Engineer: The target is the NfeD-like C-terminal domain-containing protein from Cyanobacteriota, possibly just one domain of it: MFIFQNPSDRRAIVEETIRPNHSGRVRFQGSWWFARCMADITIEPGEEVCVVGHQGITLLVEPSLVLTSGKN

The starting design is a 90-residue minibinder: SNLTPEQLKQKKRITRKKKKLIRLLKKQIKKVKKRKQTKADKEKIKDLKDALELVKSLRKDFKSMDSLTDDIIALIEEAVDDVIADLEAQ

Computed backbone of the complex, before any changes:
Amino acid sequence: MFIFQNPSDRRAIVEETIRPNHSGRVRFQGSWWFARCMADITIEPGEEVCVVGHQGITLLVEPSLVLTSGKN
Amino acid sequence: SNLTPEQLKQKKRITRKKKKLIRLLKKQIKKVKKRKQTKADKEKIKDLKDALELVKSLRKDFKSMDSLTDDIIALIEEAVDDVIADLEAQ
Repeated sequence: MFIFQNPSDRRAIVEETIRPNHSGRVRFQGSWWFARCMADITIEPGEEVCVVGHQGITLLVEPSLVLTSGKN
Repeated sequence: SNLTPEQLKQKKRITRKKKKLIRLLKKQIKKVKKRKQTKADKEKIKDLKDALELVKSLRKDFKSMDSLTDDIIALIEEAVDDVIADLEAQ
């Protein structure tokens, strides 16, 4: 896990649905990026996510709003 | 906004790496296109073309690097290095 000095810089907005075990797309820092969520959930376009790492040029993200207990 | 000497060195390094990555992606697309075009081959070509589009978008952002933080620039360079390494291993 990497850390930005300003946590708000980790924010991204989903542009293409992120499904479990599949990549979607996010808008991050003015550019689109491939994104994948490690949790077994689906994240829809327009939802805010937090970038927590990367695998190559694919960002690893998690939901910014915790709607269920247990999010890391 | 003016870049420090270290930021200018980093910008030049990342620009060179992005140009290399674009060349490698185009080369891999041509390599896969020479094969029998299975469904898997067509999906791989789409993925490679999507990656190429992303890297070209990042190149535009590097031209205005004074709007990016050091942490974002480091992320971009790490991501580019990872993909270059993956392509060179193929």

How does it sit?

Analyst: Binder helix 2 lies across the target's strand residues S31 to F34, with binder L54 against target W32, W33, F34 and I57. Helix 3 runs from target F4 and F28 to H54, G56 and I57. These structures, and every outcome judged from their interfaces, are computed rather than measured.

Engineer: Would D82E, in helix 3, be considered an affinity-maturing edit?

Analyst: Yes, it matures predicted affinity. The aspartate only rests against target G56. Glutamate keeps that contact and adds a hydrogen bond to the G56 backbone, probably thanks to its longer reach. This candidate becomes the parent.

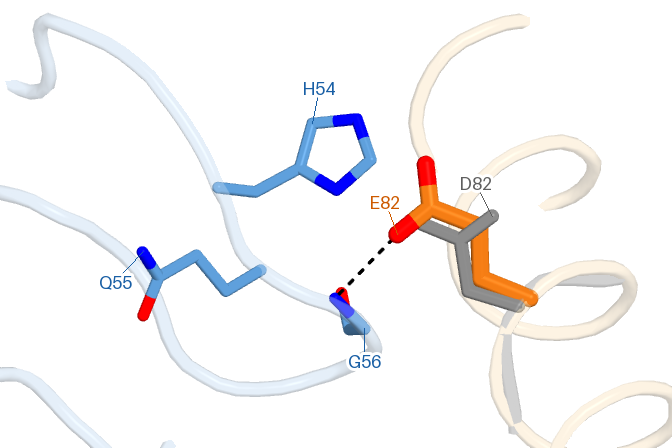
D82E near target H54, Q55 and G56, with the old side chain gray, the new one orange and target residues blue. In every panel, a dashed line is a polar contact in that particular model; the description keeps to bonds found in a majority of the models.

Engineer: Is L75E with E78R, both in helix 3, harmful or helpful?

Analyst: Very harmful, the predictions suggest, so the parent stays. Binder L75 lies against target F28 and H54, and binder E78 hydrogen-bonds to that histidine. The candidate has no reliable placement. Burying a charge beside F28 could be costly, but either edit may be responsible.

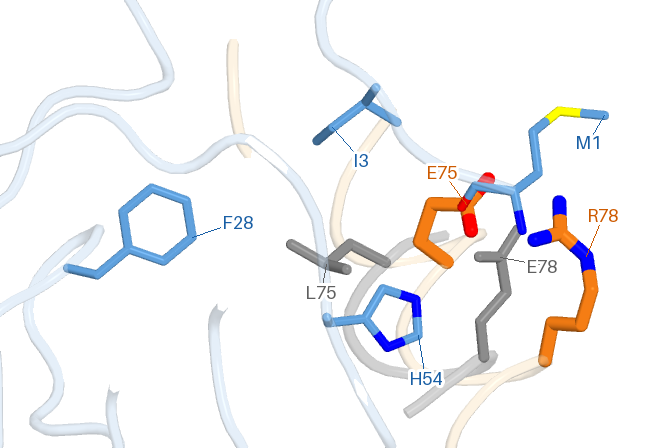
L75E and E78R laid onto the parent's pose, near target M1, I3, F28 and H54.

Engineer: Sort L54Y with A79L into a bin: stronger binder, weaker binder, or no change.

Analyst: A far weaker binder in prediction, and it is dropped. Binder L54 nestles among the target's aromatics, and A79 in helix 3 meets target I57. With both enlarged, the binding arrangement becomes uncertain, perhaps through crowding.

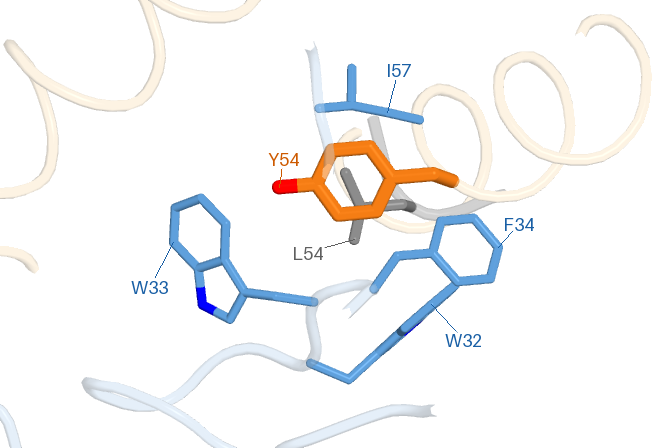
L54Y among target W32, W33, F34 and I57.

Engineer: Does D50L, in helix 2, mature affinity?

Analyst: No, predicted affinity stays about flat, and the parent stands. Leucine keeps the contact with target F34 but gives up the salt bridge to target R25. That bridge may be worth little, or the greasier side chain may compensate.

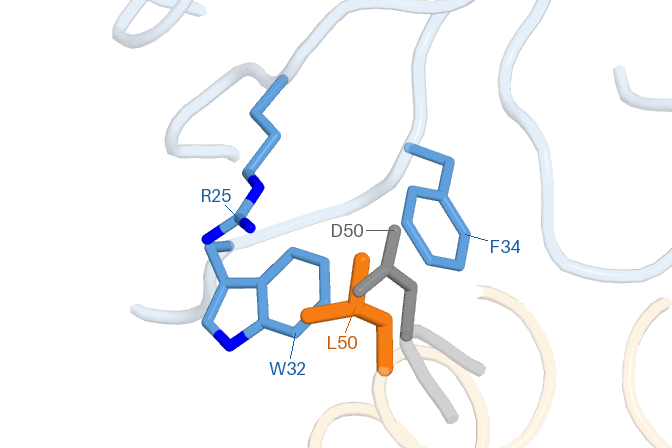
D50L beside target R25, W32 and F34.

Engineer: Is A51L with L58I, both in helix 2, harmful or helpful?

Analyst: Harmful, by prediction, so neither is kept. Binder L51 now reaches target I57, and binder L75 gains target L59. But I58 loses the leucine's contact with target W33, and binder L54 loses that ring too. Uncovering the tryptophan may outweigh the gains.

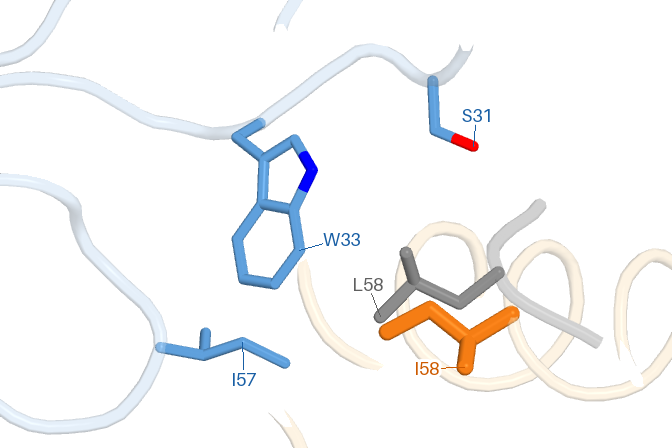
L58I near target S31, W33 and I57.

Engineer: Which bin takes E78S with V83A, in helix 3?

Analyst: Stronger binder, as modelled, and it is the new parent. Serine keeps the hydrogen bond to target H54, while alanine largely withdraws from target G56 and I57. Binder A79 and E82 both gain contact with H54, E82 with a hydrogen bond. The smaller side chains may let the helix settle closer.

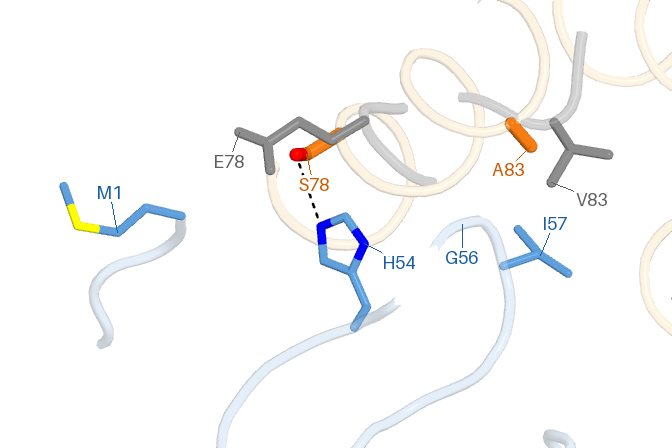
E78S and V83A near target M1, H54, G56 and I57.

Engineer: Would A51G with E82A count as affinity-maturing?

Analyst: No, the pair erodes predicted affinity and is set aside. Binder A82 still touches target G56 but loses the hydrogen bonds to its backbone and to target H54. Binder position 51 has little contact either way, though glycine could also loosen its helix.

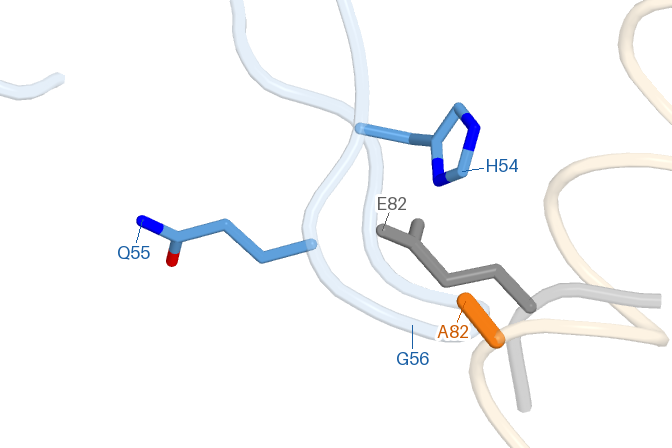
E82A beside target H54, Q55 and G56.

Engineer: Do L58Y and V80M together harm or help?

Analyst: They harm predicted binding greatly, so the parent stays. Binder Y58 still meets target W33, M80 in helix 3 loses a faint touch on target I57, and binder E53 loses a salt bridge to target R25. Those changes hardly explain so large a drop.

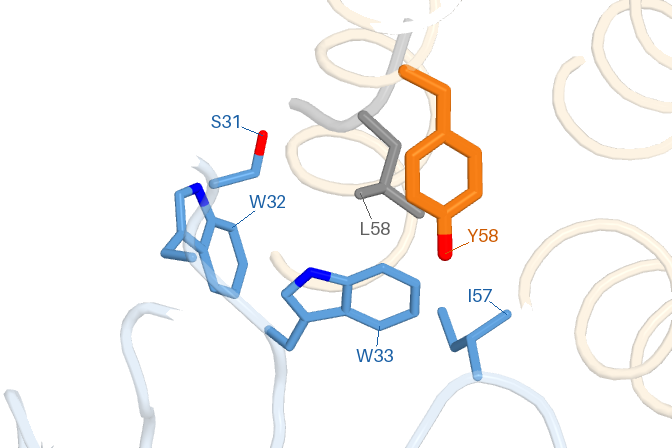
L58Y near target S31, W32, W33 and I57.

Engineer: Where would you sort T38S, I45V and I72Y together?

Analyst: Under stronger predicted binder, and all three carry forward. Binder positions 38, in a loop, and 45, in helix 2, have no lasting target contact. In helix 3, I72 touches target F4 and Q29; tyrosine adds F28 and W33, hydrogen-bonding to the latter. A ring among rings plausibly helps, though it isn't tested alone. Binder D50 also replaces E53 as partner to target R25.

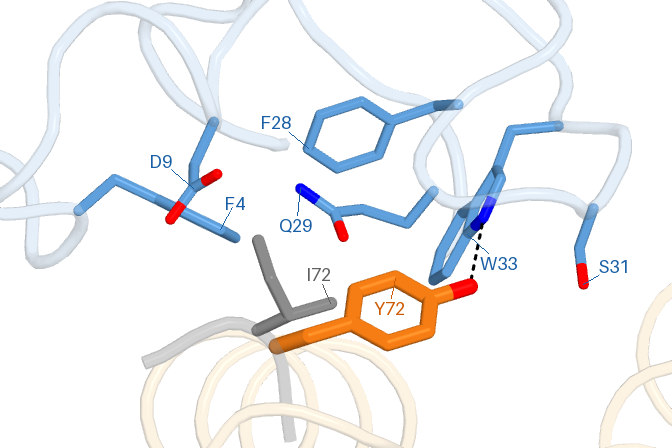
I72Y among target F4, D9, F28, Q29, S31 and W33.

Engineer: Do A51F, V55I and L75E together mature affinity?

Analyst: No, they sharply erode predicted affinity and are discarded. In the parent, binder A51 and V55 only graze target I57, while L75 lies against target F4, F28 and H54. The candidate cannot be placed with confidence. Glutamate among aromatics is again suspect, but so is the added bulk in helix 2.

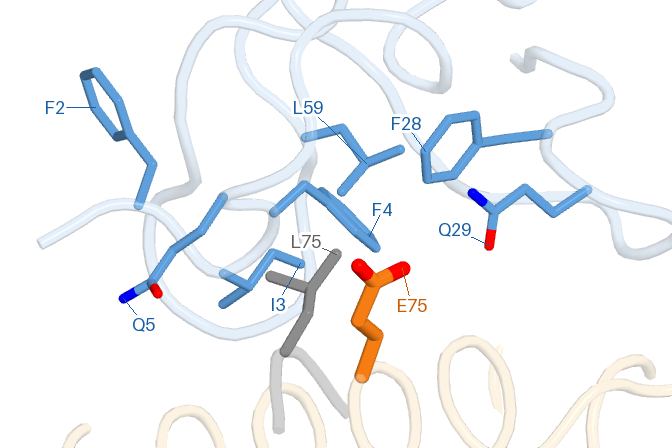
L75E near target F2, I3, F4, Q5, F28, Q29 and L59.

Engineer: Is S64A with I76V harmful or helpful?

Analyst: Helpful, the predictions say, and this becomes the parent. Binder position 64 in helix 2 stays off the target, and V76 in helix 3 keeps the contact with target W33. Binder S57 now touches and hydrogen-bonds to target W32, perhaps through a small shift in fit. Target R25 switches back to binder E53, while binder L75 loses target H54.

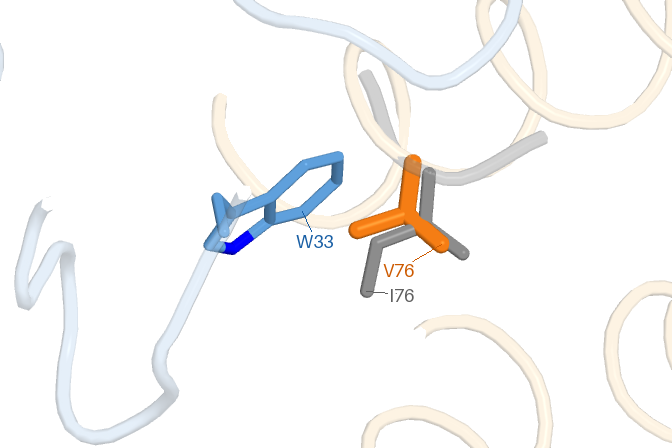
I76V against target W33.

Engineer: Which bin takes D50M, L75R and A83Y together?

Analyst: Far weaker binder, as computed, so none is kept. In the parent, binder D50 meets target F34, A83 meets target G56, and L75 sits among target F2, F4, F28 and W33. No dependable arrangement emerges afterward. That aromatic patch may dislike either charge, although the tyrosine could also crowd G56.

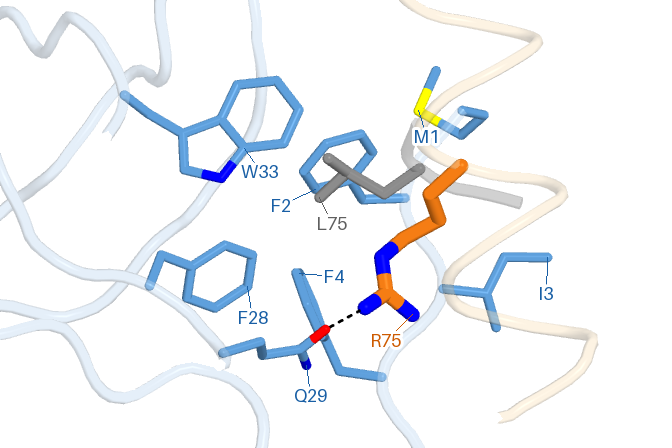
L75R near target M1, F2, I3, F4, F28, Q29 and W33.

Engineer: Is A79S an affinity-maturing edit?

Analyst: No, modelled affinity is about level, and alanine stays. Serine keeps the contacts with target H54 and I57, while binder L75 trades target W33 for H54. The small hydroxyl seems to fit without finding a hydrogen bond to the target.

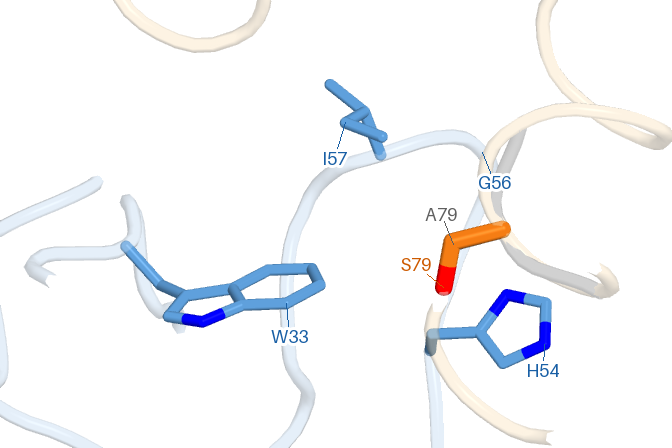
A79S near target W33, H54, G56 and I57.

Engineer: Would L58D with E82N harm or help?

Analyst: It does great harm in prediction, and the parent stands. Binder L58 covers target W33, and E82 hydrogen-bonds to target H54 and the G56 backbone. The candidate's position on the target is unresolved. Aspartate is a poor cover for a tryptophan, and asparagine may be too short for those bonds.

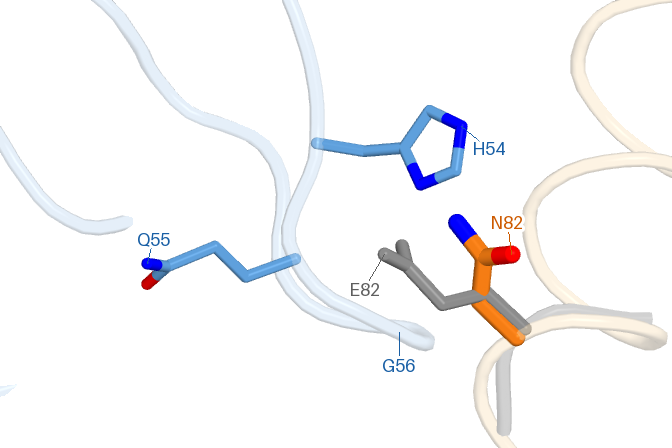
E82N beside target H54, Q55 and G56.

Engineer: How does T15I with E53A sort?

Analyst: As a stronger predicted binder, and both edits are kept. Binder position 15, in helix 1, has no steady contact with the target. A53 gives up the salt bridge to target R25 and most contact with target W32. Binder Y72 also loses its hydrogen bond to target W33, and L75 loses target F4 and W33. The contacts don't explain the gain.

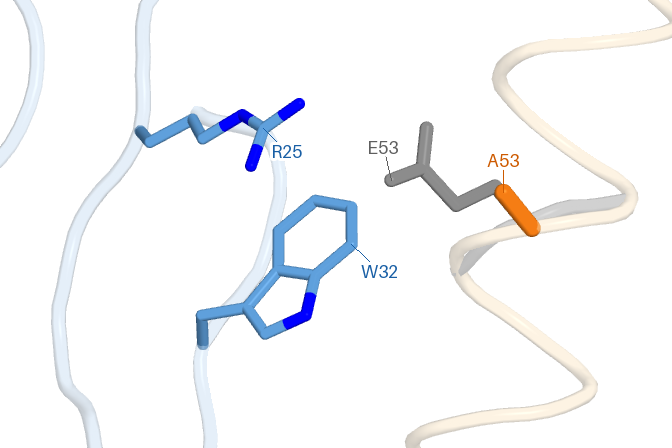
E53A near target R25 and W32.

Engineer: Would A51L with L58F mature affinity?

Analyst: No, predicted affinity falls steeply, so the parent stays. Binder L51 gains target F34 and I57, and F58 keeps target W33 while trading I57 for S31. Binder Y72 regains its bond to W33, but D61 loses its hydrogen bond and contact with target S31. The larger ring may displace it, though L51 could share the blame.

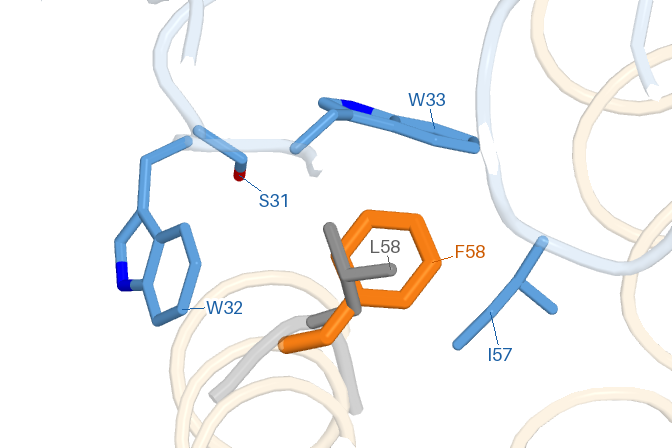
L58F near target S31, W32, W33 and I57.

Engineer: Which design comes out best overall?

Analyst: The candidate that adds T15I and E53A, which also carries T38S, I45V, S64A, I72Y, I76V, E78S, D82E and V83A. Its modelled interface is confident, and it is predicted to bind far better than the start: SNLTPEQLKQKKRIIRKKKKLIRLLKKQIKKVKKRKQSKADKEKVKDLKDALALVKSLRKDFKAMDSLTDDYIALVESAVDEAIADLEAQ

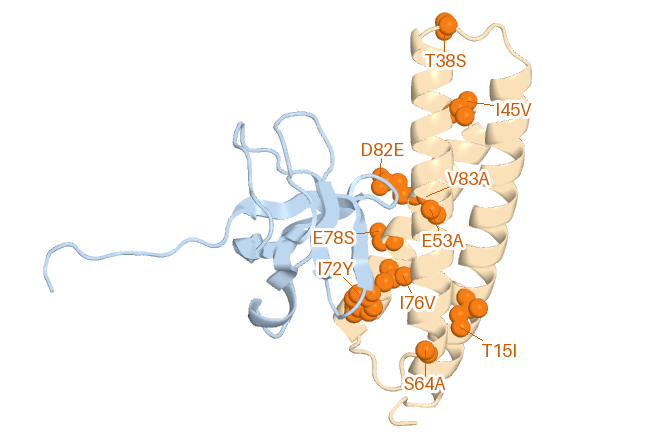
The final complex, target pale blue and binder pale orange, with side chains that differ from the start as orange spheres.

Engineer: So what does this target want from a binder?

Analyst: The predictions favor close-fitting hydrophobic cover for its aromatics: binder L54 on target W32 to F34, L58 and V76 on target W33, L75 on target F2 and F28, and Y72 on target F28, Q29 and W33. Around target H54 and G56, they favor small side chains at binder 78, 79 and 83, with glutamate at 82 for hydrogen bonds. Binder D61, S57 and D71 add bonds to target S31, W32 and the Q5 backbone, while a salt bridge to target R25 looks dispensable.

They disfavor charge at binder 75, replacing L58, shortening E82, and added bulk at 51, 54 or 79. Those warnings all come from combined edits, so each position's share remains an inference.